# Minibinder mutations against Mycobacterium tuberculosis MT0595

The target was the uncharacterized protein MT0595 from Mycobacterium tuberculosis.

Target sequence: MKAKVGDWLVIKGATIDQPDHRGLIIEVRSSDGSPPYVVRWLETDHVATVIPGPDAVVVTAEEQNAADERAQHRFGAVQSAILHARGT

Starting binder sequence: SEEERERRNMLTYLRITDTLSKYGIPSYYEEDEDGEAMVVVNDKEISISDVKRILRMAGFDVSAFSFRRDDDGNIIIRFKN

Folding the sequences together gives this model.
Amino acid sequence: MKAKVGDWLVIKGATIDQPDHRGLIIEVRSSDGSPPYVVRWLETDHVATVIPGPDAVVVTAEEQNAADERAQHRFGAVQSAILHARGT
Amino acid sequence: SEEERERRNMLTYLRITDTLSKYGIPSYYEEDEDGEAMVVVNDKEISISDVKRILRMAGFDVSAFSFRRDDDGNIIIRFKN
């Protein structure tokens, strides 16, 4: 696993109903991009030194933006469907 | 030495994360701001009893660790001493 400062560390949710756990990588101590990483967790704003488990992935800022745009489109479709139903 | 013990403990934590992953339970190794090492289990539905059972089956000495659920719903696993 290799990462740069500004990449995201993403821990997948245990089930479909549980959200992913995302942290911004703010420091990489190795020269080759290997763990450990200093991470600021999005949900808690806490900073920690992390060694990812097997289920973790590194997402670049570009990849995260693309994923956010896809999620935003799906969310908008759901909101539109809810508003449509209420309007009947 | 102290450095060797810390390395062995870290390796044990990494084996815990590998073991939990085999059951679809995501976790990671963390050192907090005070330098305290732990495993964080990112599963808000699994019980501490079930985590203990999995680790026992994998051959860990569960009594060597403390288990608690934090305010965010994660399970924190730490060597007792």

All structures and mutation effects described here came from computation, not from experiment.

## Ser21→Ala, Gly24→Val, Pro26→Met, Tyr29→Phe

The calculation strongly disfavored Ser21→Ala, Gly24→Val, Pro26→Met and Tyr29→Phe relative to the starting design, which remained the parent (the best design so far). In the binder's first helix, Ser21 had hydrogen-bonded to target Asp55. Loop residues Gly24 and Pro26 had lain by target Ala14, and Tyr29, in the first strand, had paired its backbone with target Ile51. The variant could not be placed reliably, leaving the responsible mutation unknown.

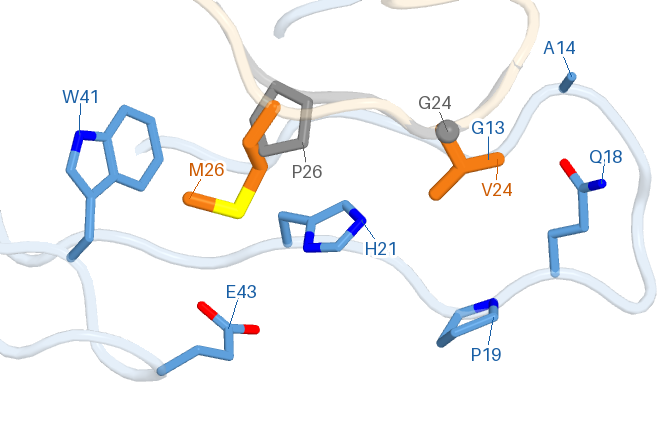
Gly24→Val and Pro26→Met, with the parent overlaid on the new pose: old side chains are gray, new ones orange, and target residues, including Ala14, His21 and Trp41, blue. Dashes in these pictures mark polar contacts in a single prediction; a bond that most other predictions lack is treated as absent in the text.

## Thr17→Val, Ser27→Tyr, Tyr28→His

Together, Thr17→Val, Ser27→Tyr and Tyr28→His were expected to reduce affinity greatly and were dropped. Helix residue Thr17 and strand residue Ser27 had only grazed the target. Tyr28, however, had nestled among target Ile11, His21, Trp41, Val50 and Pro52, hydrogen-bonding to His21. Histidine may have covered this largely nonpolar patch less well, but there was no dependable pose to confirm it.

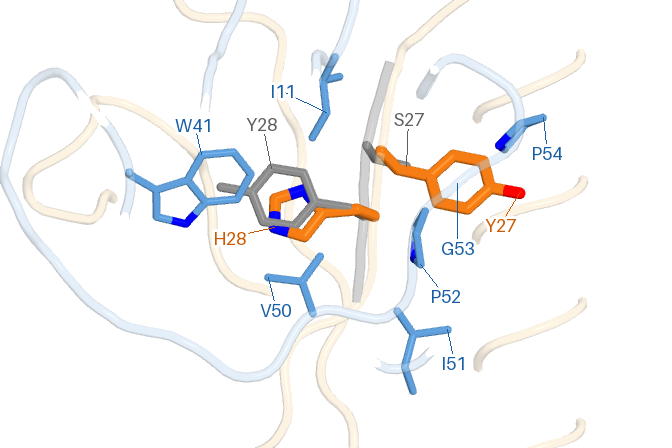
Tyr28→His and Ser27→Tyr with target Ile11, Trp41, Val50 and Pro52.

## Ser21→Pro, Gly24→Trp, Tyr28→Ile, Glu45→Asn

The variant carrying Ser21→Pro, Gly24→Trp, Tyr28→Ile and Glu45→Asn was heavily disfavored by the calculation, so the parent stood. No convincing binding mode emerged. The mutations removed the hydroxyls that had bonded to target Asp55 and His21, and altered a loop residue resting on target Gln18. Proline in a helix and tryptophan in place of a loop glycine could also have strained the binder's fold.

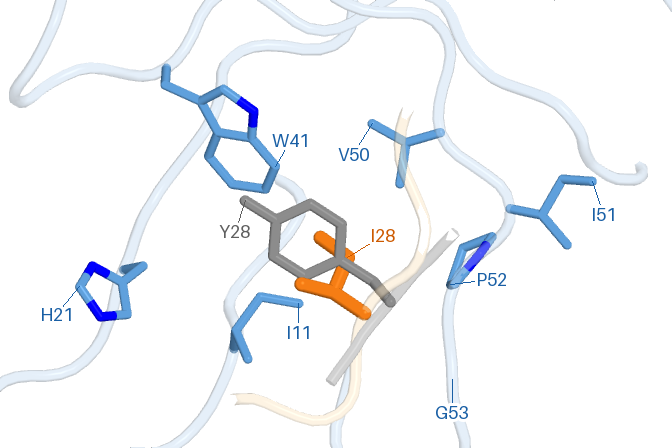
Tyr28→Ile with target Ile11, His21, Trp41, Val50 and Pro52.

## Tyr29→Thr, Glu30→Ser, Glu31→Met

A large reduction in affinity was expected from Tyr29→Thr, Glu30→Ser and Glu31→Met, and none was kept. This stretch of the parent's first strand ran alongside a target strand, with backbone hydrogen bonds from Tyr29 to target Ile51 and from Glu31 to target Thr49. Between them, Glu30 hydrogen-bonded to target Trp41. Shorter side chains at 29 and 30 may have supported the pairing poorly, although the variant's placement was too uncertain to tell.

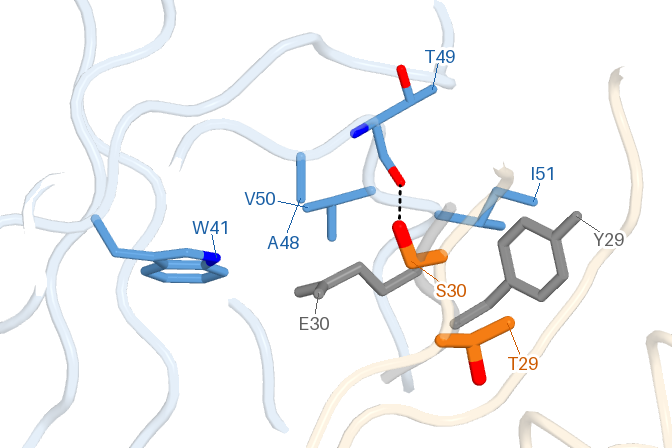
Glu30→Ser and Tyr29→Thr with target Trp41, Ala48 and Ile51.

## Pro26→Asn, Tyr28→Gln, Tyr29→Phe

Pro26→Asn, Tyr28→Gln and Tyr29→Phe left predicted affinity about unchanged and were not adopted. Gln28 retained only target Val50 and Pro52 from the tyrosine's patch. Position 26 moved from target Ala14 to Ile11 and Asp55, and its new amide hydrogen-bonded to the backbone of target Lys12, perhaps compensating. Phe29 preserved both backbone pairing and packing with target Ile51, suggesting that the hydroxyl there was dispensable.

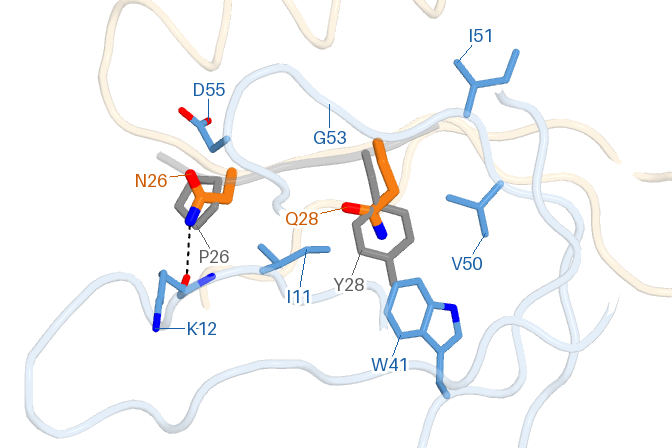
Tyr28→Gln and Pro26→Asn with target Ile11, Lys12, Val50 and Asp55.

## Glu31→Val, Asp71→Glu

The calculation was indifferent to Glu31→Val with Asp71→Glu, and the parent was retained. Val31 made the same hydrogen bond to target Thr49 as glutamate had, an interaction that uses only backbone atoms. Binder Glu33 gained contact with target Val47 without evident benefit, and loop position 71 had no lasting target contact with either side chain.

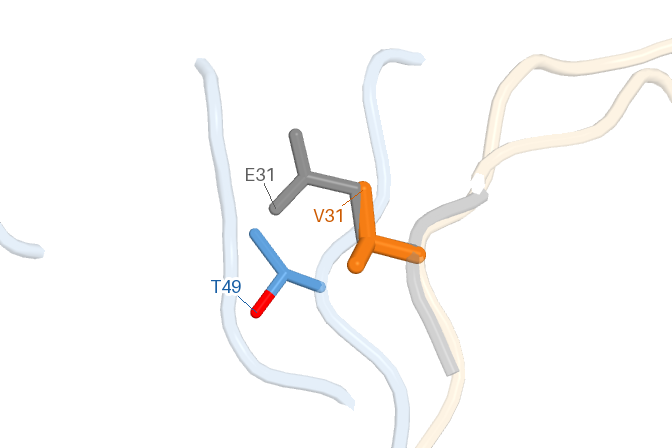
Glu31→Val with target Thr49.

## Thr17→Ile, Glu31→Val, Lys44→Asp, Glu45→Lys

No appreciable change in affinity was expected from Thr17→Ile, Glu31→Val, Lys44→Asp and Glu45→Lys, which were set aside. Ile17 stayed peripheral and Val31 kept the strand pairing. In the loop, Lys45 formed a salt bridge with target Asp17, but Asp44 brought a negative charge close to that same residue, and binder Asp43 lost its hydrogen bond to target Gln18. Gains and losses may have cancelled.

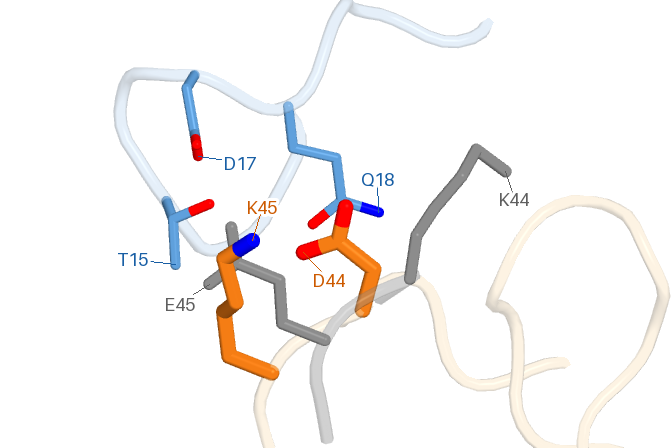
Lys44→Asp and Glu45→Lys with target Thr15, Asp17 and Gln18.

## Thr17→Phe, Tyr28→Met, Glu31→His

Combining Thr17→Phe, Tyr28→Met and Glu31→His was expected to reduce affinity sharply, and the variant was discarded. Its position on the target was poorly defined. Methionine could not reproduce Tyr28's flat ring or its hydroxyl bond to target His21, and phenylalanine added bulk where Thr17 had skimmed target Gly53 and Pro54. Either may have contributed, but no mutation was tested alone.

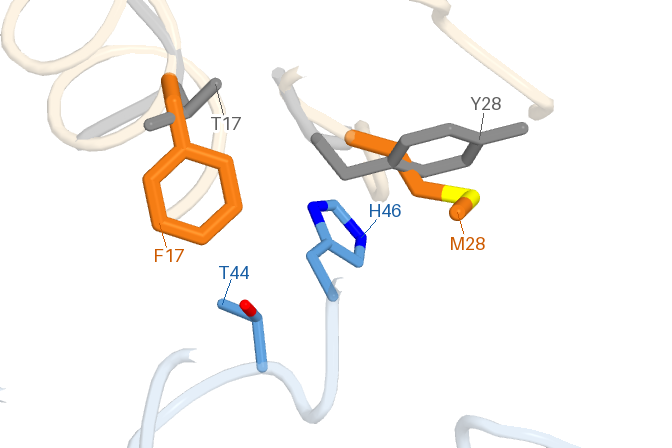
Tyr28→Met and Thr17→Phe with target Thr44 and His46, the parent overlaid on the new pose.

## Thr17→Asn, Asp43→Ser, Glu45→Tyr

Thr17→Asn, Asp43→Ser and Glu45→Tyr were expected to enhance affinity, and this variant became the parent. The local contacts did not explain the gain. Asn17 and Tyr45 only brushed the target, while Ser43 gave up the aspartate's contacts with target Ala14 and Gln18.

The first helix, however, engaged differently. Binder Glu6 gained a salt bridge to target Arg29, Met10 met target Pro36, and Tyr13 replaced Leu14 against target Ile51, while Ser21 released target Pro54 and Asp55. Contact through the earlier turns of the helix may have been the better arrangement.

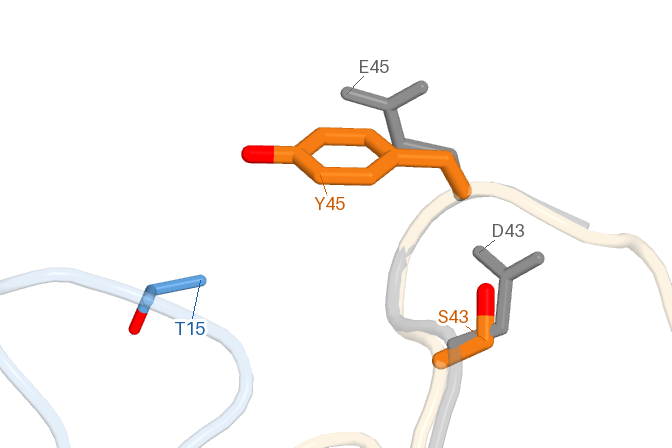
Asp43→Ser and Glu45→Tyr with target Thr15, the previous parent overlaid on the new pose.

## Arg7→Phe, Glu31→Val, Asp72→Leu

Against the new parent, Arg7→Phe, Glu31→Val and Asp72→Leu were disfavored by the calculation and went no further. Helix position 7 had no persistent target contact before or after, Val31 maintained the bond to target Thr49, and loop residue Leu72 was marginal. Elsewhere, binder Glu6, Met10 and Asn42 lost target Arg29, Pro36 and Ala14, respectively. These indirect losses may have outweighed the first strand's added contacts with target Trp41 and Val50.

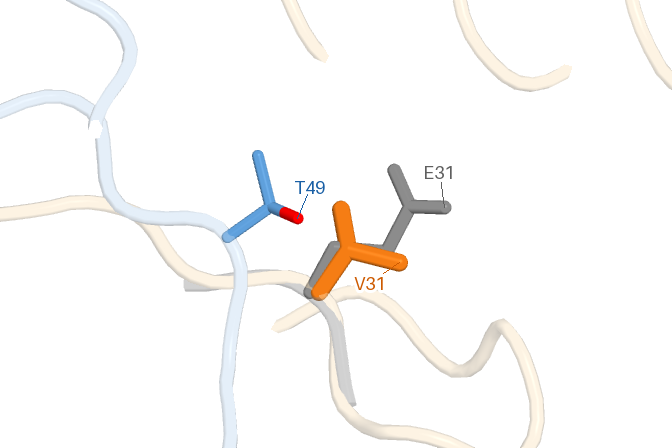
Glu31→Val shown with target Thr49.

## Lys44→Thr, Asp72→Leu, Asn74→Leu

With Lys44→Thr, Asp72→Leu and Asn74→Leu, predicted affinity stayed about level, so the parent was unchanged. Thr44 rested on target Thr15 as lysine had, and Leu74, in the fourth strand, remained at the fringe. The Leu72 backbone gained a hydrogen bond to target Gln18, and binder Glu30 regained one to target Trp41, but these brought no clear advantage.

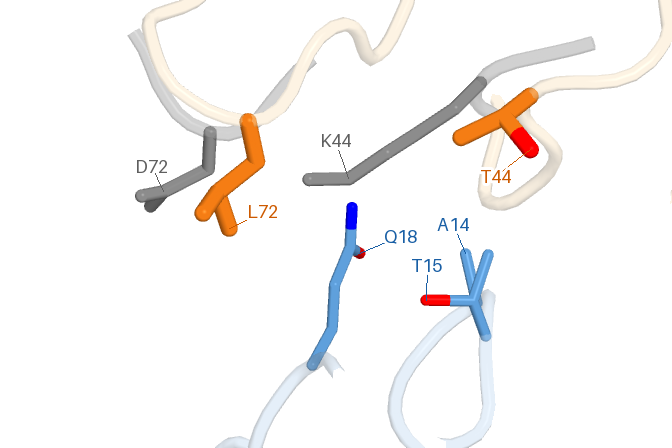
Lys44→Thr and Asp72→Leu with target Ala14, Thr15 and Gln18.

## Asn17→Ile, Lys44→Thr, Asp72→Leu

The calculation disfavored Asn17→Ile with Lys44→Thr and Asp72→Leu, and the set was not carried forward. The backbone of binder Thr44 now bonded to target Gln18, and Leu72 lay against the target's own Thr44. In the helix, Ser21 returned to target Pro54 and Asp55, Glu6 lost its salt bridge, and Met10 left target Pro36 and Ile51. Because the two loop mutations had been tolerated in the preceding variant, losing Asn17 was the likelier cause, though that variant also differed at position 74.

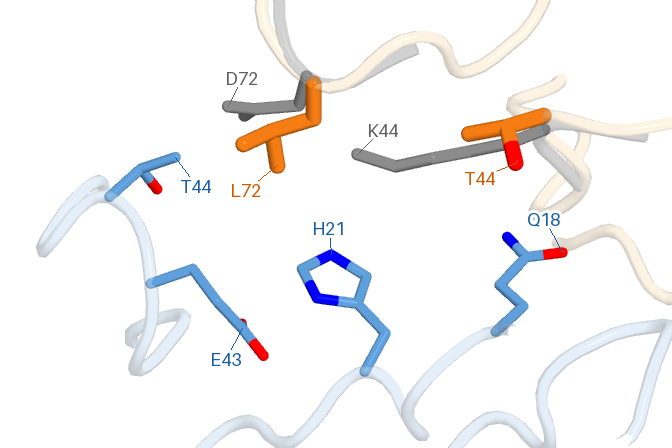
Binder mutations Lys44→Thr and Asp72→Leu with target Gln18, His21, Glu43 and Thr44, the parent overlaid on the new pose.

## Ser27→His, Asn42→Phe, Lys44→Gln

Much lower affinity was expected for Ser27→His, Asn42→Phe and Lys44→Gln, leaving the parent in place. In the parent's loop, Asn42 had hydrogen-bonded to the backbone of target Lys12 and touched target Ala14, while Lys44 leaned on target Thr15. A phenyl ring cannot supply that bond, and histidine at 27 might have crowded target Gly53 and Pro54. Without a trustworthy pose, both explanations remained tentative.

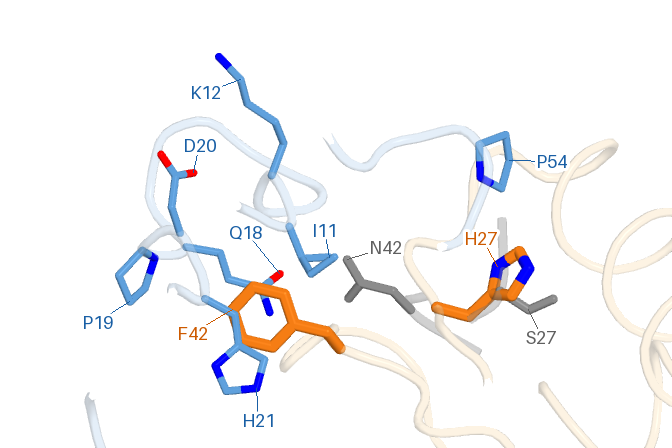
Asn42→Phe and Ser27→His with target Ile11, Lys12, His21 and Pro54.

## Tyr13→Gln, Tyr28→Val, Tyr29→Val, Glu33→Val

Tyr13→Gln, Tyr28→Val, Tyr29→Val and Glu33→Val were strongly disfavored by the calculation and were rejected. Gln13 no longer covered target Ile51, Val28 held target Ile11 but not Pro52, and Val33 lost a faint contact with target Val47. Although Val29 still paired with target Ile51, the binder shifted, breaking the links from Glu6 to target Arg29 and from Asn42 to target Lys12. The aromatic rings may collectively have helped to set its orientation.

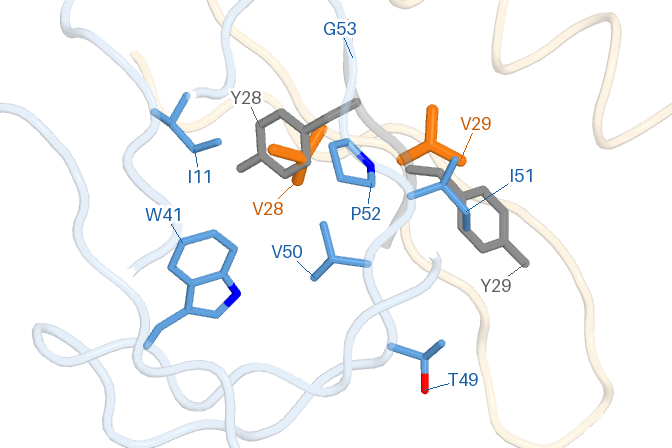
Tyr28→Val and Tyr29→Val with target Ile11, Trp41, Ile51 and Pro52.

## Glu31→Leu, Asp72→Thr

The pair Glu31→Leu and Asp72→Thr was expected to reduce affinity severely and was not retained. No reliable complex was obtained, and the old contacts offered little explanation: Glu31 had bonded to target Thr49 through its backbone, and Asp72 had scarcely reached target Gln18. Both positions had accepted other substitutions.

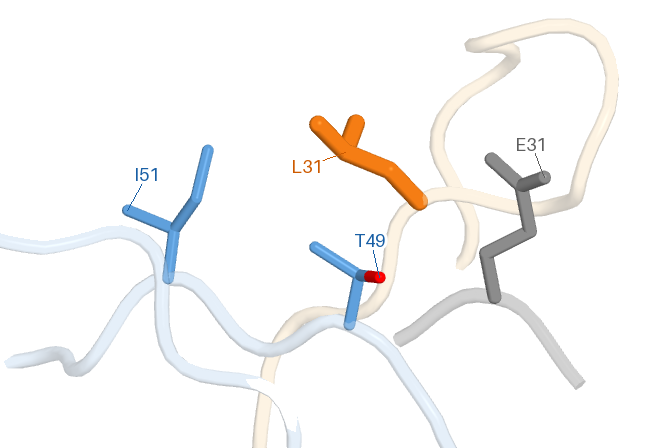
Glu31→Leu with target Thr49 and Ile51.

## Lys44→Thr, Tyr45→Lys, Asp70→Asn, Asp72→Leu

The calculation favored Lys44→Thr, Tyr45→Lys, Asp70→Asn and Asp72→Leu, and all four passed into the parent. Thr44 touched the target only lightly, and neither Lys45 nor third-strand Asn70 made a stable contact. Hydrogen bonds formed from the Leu72 backbone to target Gln18 and from Glu30 to target Trp41, but both had also appeared in the neutral variant containing Asn74→Leu. The contacts therefore did not account for the gain. A less negative binder may have suited the acidic target.

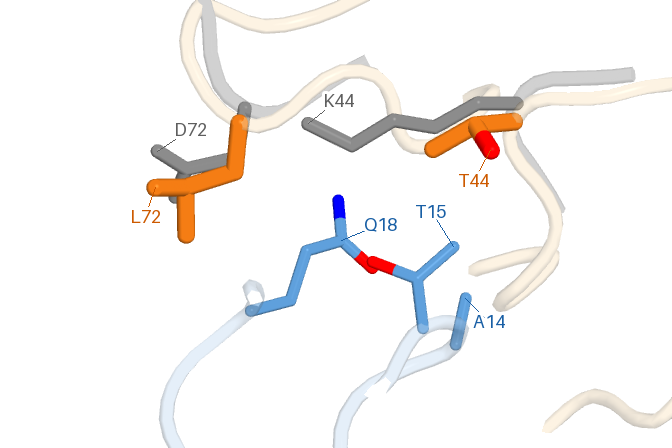
Lys44→Thr and Asp72→Leu shown with target Ala14, Thr15 and Gln18.

## Glu30→Val, Glu31→His

Enhanced affinity was expected from Glu30→Val with Glu31→His, and both were kept. Position 30 traded its hydrogen bond to target Trp41 and contact with target Ala48 for nonpolar packing against target Val50. His31 preserved the backbone bond to target Thr49, and binder Glu33 added one to target Val47, lengthening the strand pairing. Valine's preference for β-strands plausibly helped, although the two mutations were not separated.

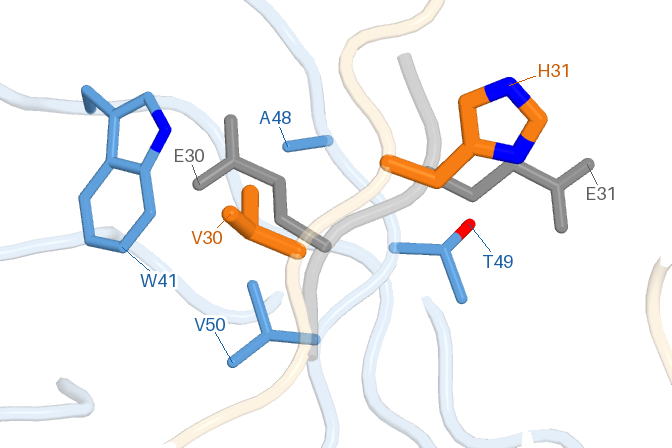
Glu30→Val and Glu31→His with target Trp41, Ala48, Thr49 and Val50.

## The final design

That last variant was the best overall, with an expected affinity far above that of the starting design. Its net mutations were Thr17→Asn, Glu30→Val, Glu31→His, Asp43→Ser, Lys44→Thr, Glu45→Lys, Asp70→Asn and Asp72→Leu.

Final binder sequence: SEEERERRNMLTYLRINDTLSKYGIPSYYVHDEDGEAMVVVNSTKISISDVKRILRMAGFDVSAFSFRRNDLGNIIIRFKN

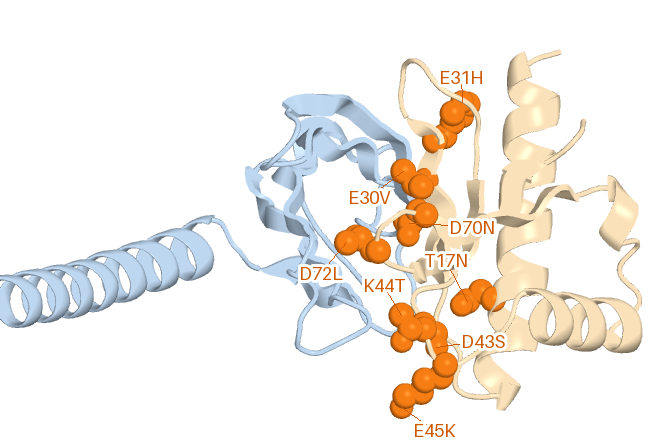
The final complex, with the target pale blue, the binder pale orange and side chains that differ from the start as orange spheres.

## What MT0595 wants from a binder

The predictions favored a binder strand paired with the target's, with backbone bonds from positions 29, 31 and 33 to target Ile51, Thr49 and Val47. The preferred side chains matched a largely nonpolar surface: tyrosine at 28 against target Ile11 and Pro52, an aromatic ring at 29 over target Ile51, and valine at 30 against target Val50. Position 31 kept its backbone bond as glutamate, valine or histidine.

In the favored helix arrangement, which accompanied asparagine at 17, hydrophobic Met10 and Tyr13 covered target Ile51, and Met10 also reached target Pro36. In the loops, Pro26 lay against target Pro54 and Asp55, the Asn42 amide bonded to the backbone of target Lys12, Thr44 met target Thr15, and the Leu72 backbone bonded to target Gln18.

The calculations disfavored most combinations that replaced Tyr28, as well as those that removed the ring at 29, replaced Gly24 or Asn42, enlarged Ser27, or put leucine or methionine at 31. Variants that pulled Glu6 and Met10 away from target Arg29 and Pro36 also fared worse. Every variant carried several mutations, so these cautions apply more firmly to the combinations than to any single residue.